# Mutating a minibinder against HxlR

The target is the putative HTH-type transcriptional activator HxlR from Streptococcus sobrinus.

Target sequence: MVENSCPVKLTLSLISSKWKVLIIHELLSGKKRYGQLERTLSPITKKVLSENLRELETGSLIGRTVYPTKPVKVEYYLTDLGFSLEPILNAMSDWGEAYKRINEG

Starting minibinder sequence: MSLFDDPFDDEEERRYMRRFGKLFLKYLAELSGEEYDDDSLLDIYGEVEGVFPDPEEYGPDSEEYEREIRRSVREVLREFQ

Structure prediction before any mutation:
Amino acid sequence: MVENSCPVKLTLSLISSKWKVLIIHELLSGKKRYGQLERTLSPITKKVLSENLRELETGSLIGRTVYPTKPVKVEYYLTDLGFSLEPILNAMSDWGEAYKRINEG
Amino acid sequence: MSLFDDPFDDEEERRYMRRFGKLFLKYLAELSGEEYDDDSLLDIYGEVEGVFPDPEEYGPDSEEYEREIRRSVREVLREFQ
């Protein structure tokens, strides 16, 4: 089913979880393994982490590389599309900082 | 044991997740015969969880659920070869 929707609404549907934003932000600094993401985003649960990773992958914002090595290794990374969100995340961060200053007084 | 026991889940979800972890570790040991460090276990877990059918399709205590976890572990191990 296709709806006529505002492009902003589409963007929100792709990143609307705080966990999705936090995962994308963490991956801006490089590839990460499942355990690295879990530890950094504590207290995230495995259920929530796995759900958000799957949704981000479905949205083509992240991918993963499976290394056929011993020991096995899998790393998640931002796609080019995922990286293109960085300016949006920066703008959201700037706005949040300005908002905090208004409300800290 | 602790890798699959999340203190932030409610009791029912913790039991479910613990059972998945128990079966996952059982089948991983049977099918690979290898020992893995925690990060490699979590990497394999992430891949198995990604190919495992929607658990809502199966009761967590059903023979079909156990068969699907085993199949998913086998499939993932084949891809790592």
């Amino acid at each position: 089913m296709v709806e006529n929707s505002c492009p902003v609404k589409l963007t929100l549907s792709l990143i609307s979880s705080k966990w999705k934003v936090l995962i994308i932000h963490e991956l801006l600094s490089g590839k990460k393994r499942y355990g690295q993401l879990e530890r950094t985003l504590s207290p995230i649960t495995k259920k929530v982490l796995s759900e958000n990773l799957r949704e981000l992958e479905t949205g083509s914002l992240i991918g993963r590389t499976v290394y056929p090595t011993k020991p096995v290794k899998v790393e998640y990374y931002l796609t080019d599309l995922g990286f293109s969100l960085e300016p949006i995340l920066n703008a959201m961060s700037d706005w949040g900082e300005a908002y905090k200053r208004i409300n800290e007084g | 044991m602790s890798l699959f026991d999340d203190p932030f889940d409610d009791e029912e979800e913790r039991r479910y997740m613990r059972r998945f972890g128990k079966l996952f570790l059982k089948y991983l040991a049977e099918l690979s015969g290898e020992e893995y460090d925690d990060d490699s276990l979590l990497d394999i877990y992430g891949e198995v969880e990604g190919v495992f059918p929607d658990p809502e399709e199966y009761g967590p205590d059903s023979e079909e659920y156990e068969r699907e976890i085993r199949r998913s572990v086998r499939e993932v191990l084949r891809e790592f070869q």

All structures here are predicted, and every binding outcome is computed from them rather than measured.

## Round 1: D43Y and G46L

Problem: Is the D43Y, G46L variant predicted to bind more strongly or weakly than the starting design, our initial template?

Solution: Far more weakly, with no reliable binding arrangement predicted. In the binder's second helix, D43 normally forms a salt bridge with target R33 and a hydrogen bond to the target's V74 backbone, while G46 grazes target Y34. Tyrosine removes the charge and leucine adds bulk, so either could be responsible.

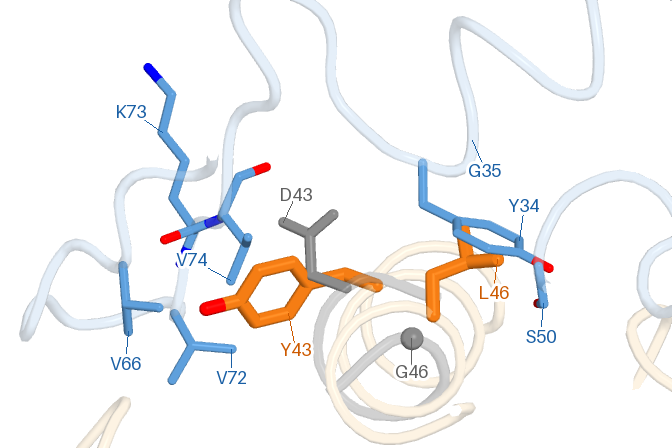
D43Y and G46L overlaid on the template's pose, with old side chains gray, new ones orange and target residues, including Y34 and V74, blue. Throughout, dashed lines are the polar contacts of just the one model drawn; the text counts only contacts that most of the models share.

## Round 2: D9L and F80L

Problem: Following D9L and F80L, how does predicted binding compare with the template's?

Solution: It is comparable, so the template stays. In a binder loop, L9 rests against target T45, which D9 only brushed. In the third helix, L80 keeps the phenylalanine's contacts with target V66 and V72 but misses V74. A smaller hydrophobic side chain seems tolerable on this valine patch.

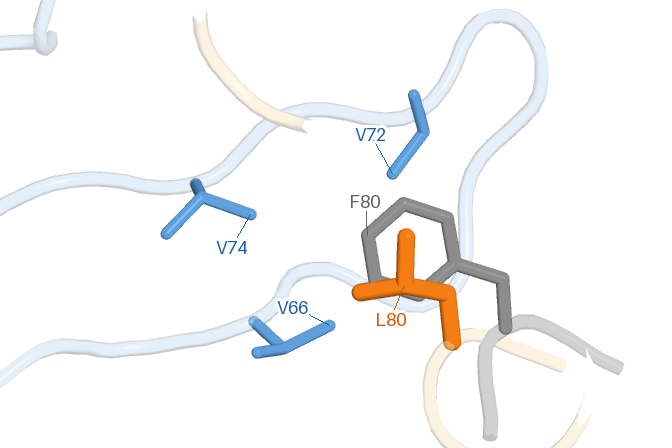
F80L beside target V66, V72 and V74.

## Round 3: D43Y and E47W

Problem: Would you expect D43Y and E47W to loosen the binder's hold?

Solution: Yes, the predicted hold loosens greatly, and no dependable placement emerges. The template's D43 and E47, a helical turn apart, pair with target R33 and R64 respectively. Aromatic rings cannot replace those salt bridges, a likely reason for the loss.

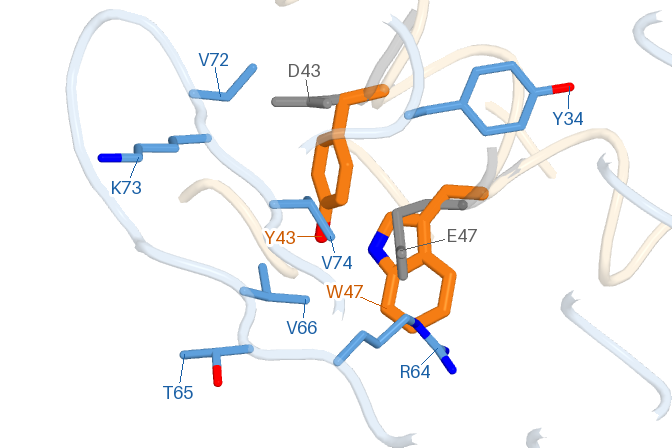
D43Y and E47W overlaid on the template's pose near target Y34, R64 and V74.

## Round 4: M17I and E34W

Problem: What is your best estimate of how M17I and E34W affect binding?

Solution: They weaken it greatly, by this prediction. In the binder's first helix, M17 lies against target K46, while its loop residue E34 skims target K70. Neither replacement keeps a steady contact, though such modest losses hardly explain so large a drop.

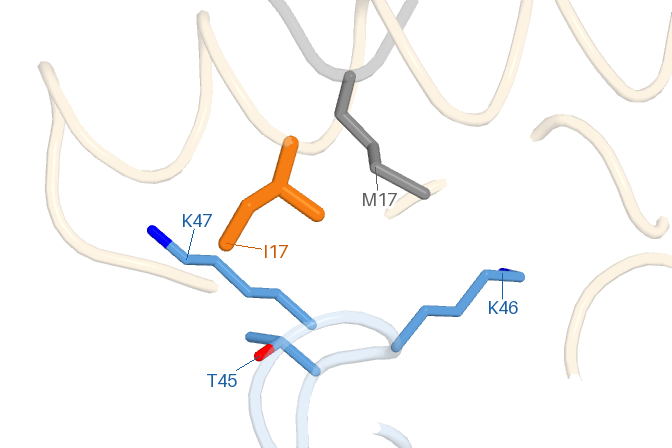
M17I near target T45, K46 and K47.

## Round 5: L42D and D43W

Problem: Imagine the template with only L42D and D43W changed. How would its affinity compare?

Solution: Predicted affinity is much lower. Binder D42 still touches target Y34 and gains a salt bridge to K46, but sits near the target's like-charged E38. Binder W43 lies against target Y34, V66 and V74 and hydrogen-bonds to Y76, giving up the R33 salt bridge and V74 backbone bond. The binder shifts, and the new contacts apparently cannot compensate.

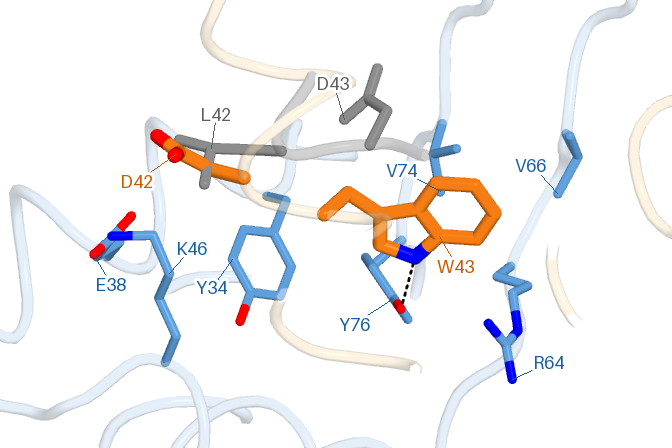
L42D and D43W among target Y34, E38, K46, V74 and Y76.

## Round 6: F4I and L42H

Problem: Does the F4I, L42H variant hold on as well as the template in the model?

Solution: No, it is predicted to hold less well. Binder I4 loses the phenylalanine's contact with target K46. Binder H42 keeps target Y34, adds G35 and hydrogen-bonds to E38. Elsewhere, binder F8 leaves target P43 and binder E49 loses its salt bridge to target R54, so the losses may outweigh the local gains.

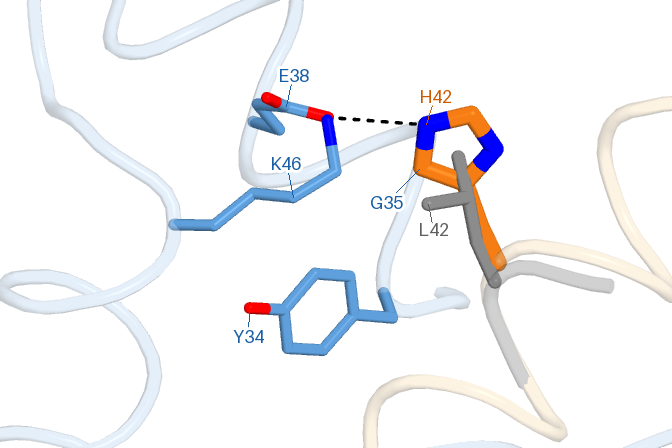
L42H beside target Y34, G35 and E38.

## Round 7: E13D and L42F

Problem: Is the E13D, L42F variant a stronger or weaker predicted binder than the template?

Solution: Weaker, as modelled. Binder D13 gains a salt bridge with target K47, and F42 reaches beyond target Y34 to G35 and K46. However, the binder loses contacts with target P43, V72 and R54, made by F8, Y36 and E49 respectively. Again, local gains seem to carry costs elsewhere.

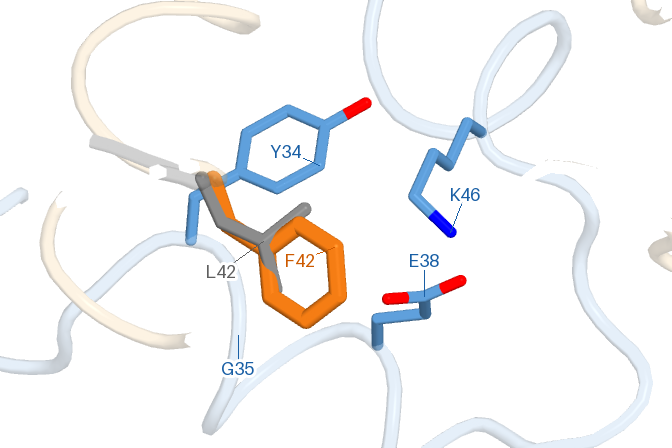
L42F beside target Y34, G35 and K46.

## Round 8: L3N and D43T

Problem: Following L3N and D43T, how does modelled binding compare with the template's?

Solution: It is predicted to be far worse, with the binder's position uncertain. Binder L3 bonds to target K46 through its backbone, which asparagine could in principle also do. Threonine at 43 is small but uncharged, so losing the pairing with target R33 is the likelier cause.

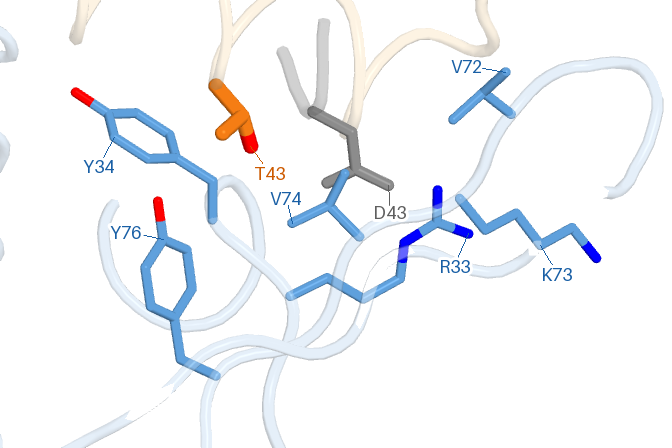
D43T near target R33, K73 and V74.

## Round 9: F4W and S40L

Problem: Would you expect F4W and S40L to loosen the binder's hold?

Solution: Yes, severely, and no convincing complex is predicted. The template's S40 hydrogen-bonds to the backbone of target V72, which a leucine side chain cannot do. Tryptophan may also fit poorly where binder F4 meets target K46, and the effects cannot be separated.

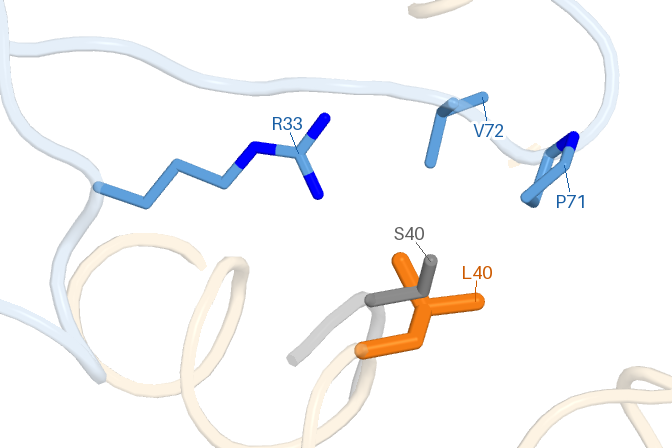
S40L near target R33, P71 and V72.

## Round 10: L3F and F80I

Problem: By your best estimate, do L3F and F80I strengthen, weaken or preserve binding?

Solution: They preserve predicted binding, and the template stays. Binder F3 loses the backbone bond to target K46, and I80 touches only V72 of the target's valine patch. Binder F8 and Y36 also lose their contacts, suggesting that these interactions are dispensable here.

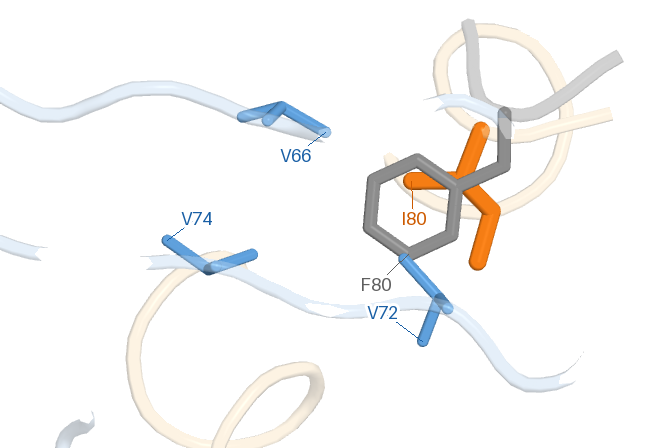
F80I beside target V66, V72 and V74.

## Round 11: F8Y and P55I

Problem: Imagine a binder differing from the template only by F8Y and P55I. How would its affinity compare?

Solution: Predicted affinity is higher, and this becomes the template. The binder's ring at position 8 moves from target P43 to T45 and K47, while nearby binder D6 gains a salt bridge with target K46. Binder position 55 makes no steady contact before or after. A better-seated N-terminal loop is plausible, though P55I could help indirectly.

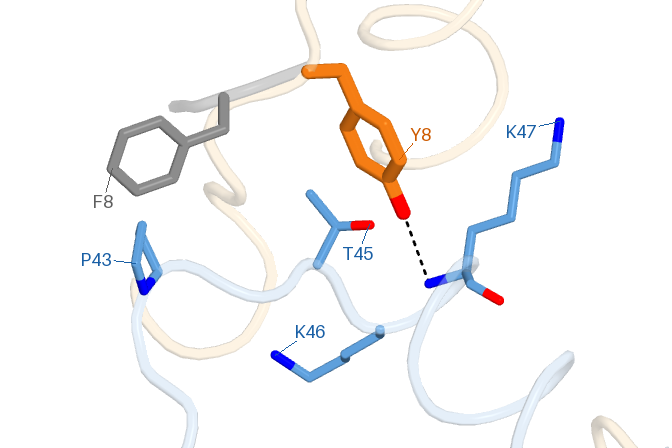
F8Y beside target P43, T45, K46 and K47.

## Round 12: D37P and G50M

Problem: Does the D37P, G50M variant hold on as well as the new template in the model?

Solution: Yes, and its predicted hold is even better, so both mutations join the template. Neither original residue made steady contact. Now P37, in a binder loop, meets target P71, while M50, in the second helix, lies against target L53, R54 and R64. Flexible methionine suits leucine and the hydrocarbon stems of arginines. Binder S40 also gains a hydrogen bond to target R33. Either mutation may contribute.

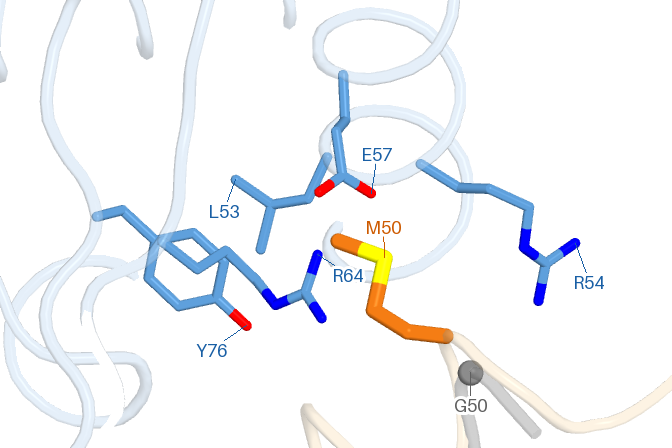
G50M among target L53, R54, E57 and R64.

## Round 13: P37D and E49P

Problem: Is the P37D, E49P variant predicted to be stronger or weaker than the template?

Solution: Weaker, as computed. Restoring binder D37 removes the contact with target P71. Binder E49 had touched target S50 and held R54 by a salt bridge and a backbone hydrogen bond, whereas proline scarcely reaches that arginine. It lacks the charge and may also distort the helix.

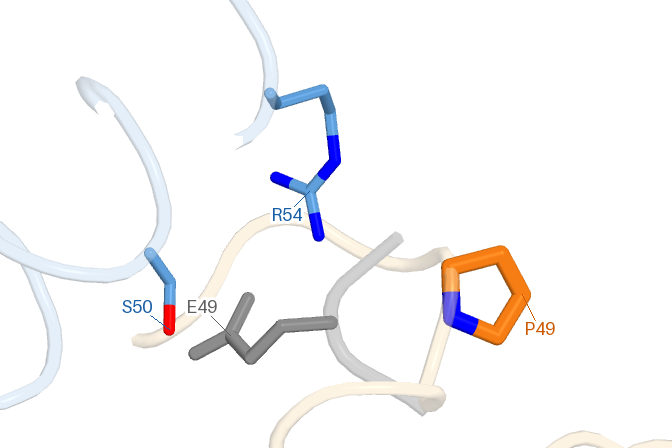
E49P near target S50 and R54.

## Round 14: L42R and D43Y

Problem: Following L42R and D43Y, how does the binder compare with the template?

Solution: Predicted binding is far worse, without a trustworthy pose. Tyrosine again removes the acid that pairs with target R33. Arginine replaces a leucine resting on target G35, and might be repelled by the target's R39 and K46.

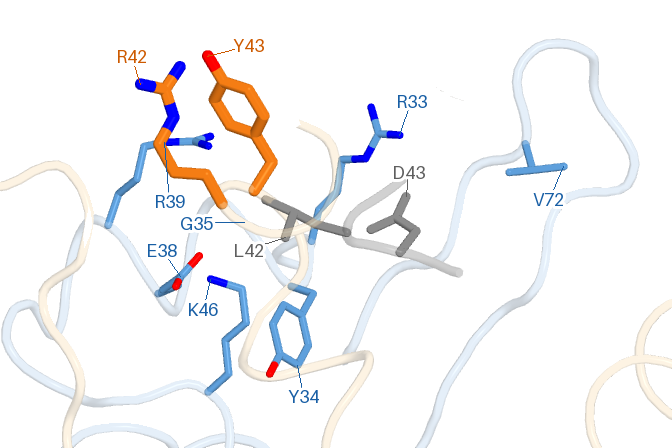
L42R and D43Y overlaid on the template's pose near target R33, G35, R39 and K46.

## Round 15: K22E and P37D

Problem: Would you expect K22E and P37D to loosen the binder's hold?

Solution: No, the predicted hold is about unchanged, and the template stays. Binder position 22 has no steady target contact either way. Binder D37 only grazes target P71, and binder S40 loses its bond to target R33. This tolerance suggests that E49P drove the loss in round 13, and G50M much of the gain in round 12.

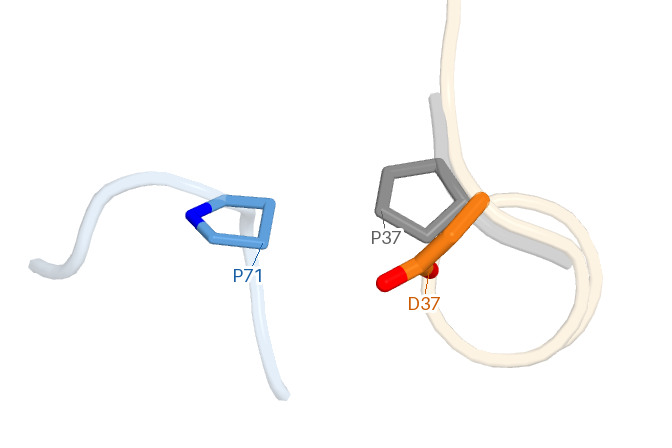
P37D beside target P71.

## Round 16: F4M and Y45Q

Problem: What would you estimate F4M and Y45Q do to binding?

Solution: They sharply weaken predicted binding. In the binder's second helix, Y45 lies against target Y34 and K46, but glutamine keeps only the lysine contact. Binder M4 loses its own contact with that lysine, and the pose shifts. Broad aromatic faces may seat this region better than flexible chains.

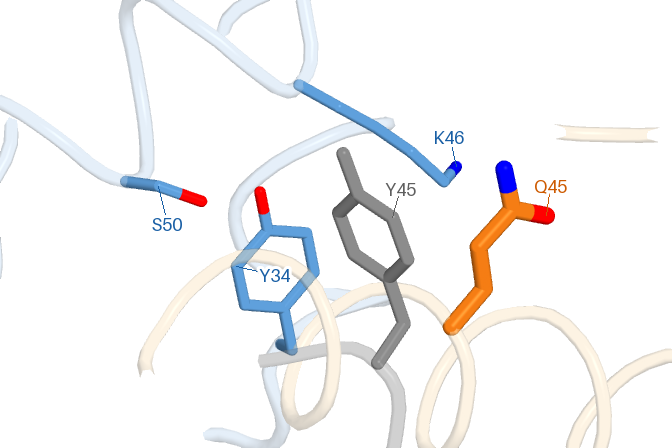
Y45Q near target Y34, K46 and S50.

## Round 17: D6Q and Y45D

Problem: Imagine adding only D6Q and Y45D to the template. How would affinity compare?

Solution: Predicted affinity is far lower, and the binder cannot be placed with confidence. D6Q removes the charge that pairs with target K46, while Y45D removes the ring lying against target Y34 and K46. Both plausibly undermine the same patch.

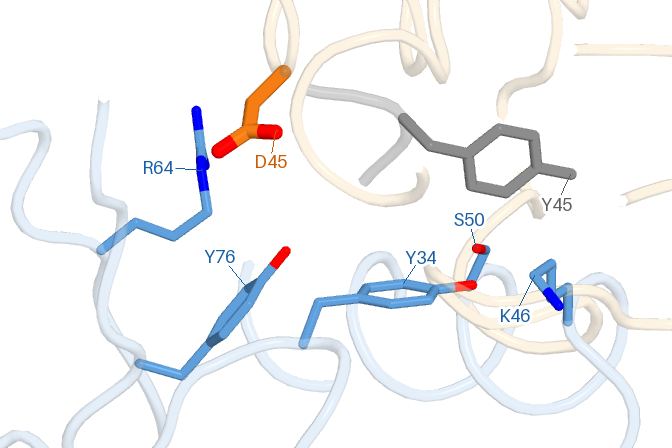
Y45D overlaid on the template's pose near target Y34, K46, S50, R64 and Y76.

## Round 18: P37E and Y45D

Problem: Does the P37E, Y45D variant keep the template's modelled hold?

Solution: No, it is predicted to hold far less well, with no reliable pose. Glutamate replaces the proline touching target P71, but an acid was tolerated there in round 15. Suspicion therefore falls on Y45D, whose charge seems no substitute for a ring beside target Y34 and K46.

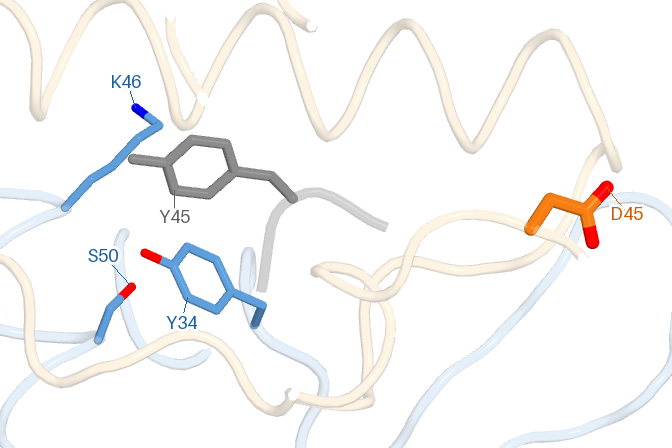
Y45D overlaid on the template's pose near target Y34, K46 and S50.

## Round 19: E34D and D43Q

Problem: Is the E34D, D43Q variant a stronger or weaker predicted binder than the template?

Solution: Much weaker in the prediction, which leaves its placement unresolved. E34D merely shortens a binder side chain that brushes target K70. Glutamine at 43 can form hydrogen bonds but no salt bridge with target R33, again suggesting that aspartate's charge and compact shape matter.

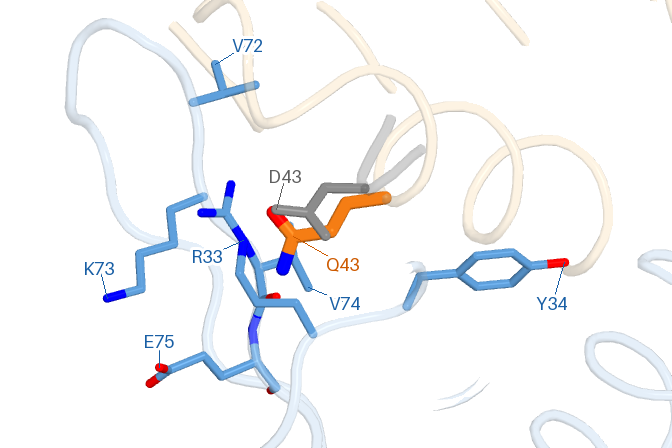
D43Q overlaid on the template's pose near target R33, K73 and V74.

## The resulting design and what HxlR wants

The best predicted design is the template from round 12, carrying F8Y, D37P, G50M and P55I. It ranks above the start, and its interface is modelled with confidence.

Final sequence: MSLFDDPYDDEEERRYMRRFGKLFLKYLAELSGEEYPDDSLLDIYGEVEMVFPDIEEYGPDSEEYEREIRRSVREVLREFQ

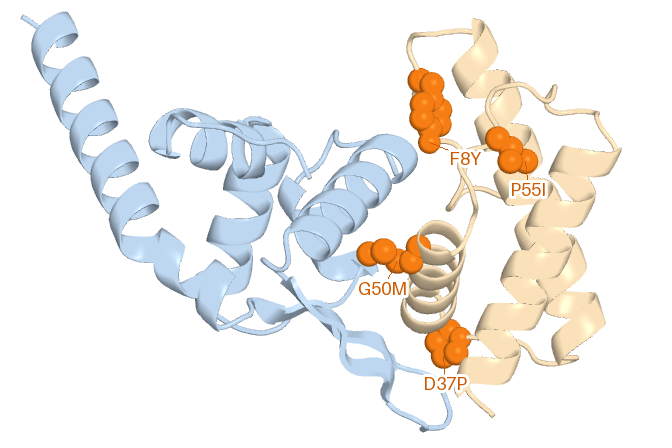
The final complex, with the target pale blue, the binder pale orange and side chains that differ from the start as orange spheres.

The predictions favor an acidic second helix facing the target's arginines, with binder D39, D43, E47 and E49 pairing with target R39, R33, R64 and R54 respectively. Support is strongest for aspartate at binder position 43 and an aromatic ring at 45, against target Y34 and K46. Every variant replacing either fares far worse, although each also carries another mutation.

They also favor a small hydrogen-bonding residue at binder position 40, leucine at 42 and a flexible hydrophobic side chain at 50. In the binder's N-terminal loop, F4, D6 and Y8 suit the target stretch from T45 to K47. Binder position 37 tolerates proline or aspartate, and position 80 accepts smaller hydrophobic residues.

The predictions argue against removing the charge at binder position 43, losing the ring at 45, placing proline at 49, or gaining contacts around 42 at the expense of established salt bridges.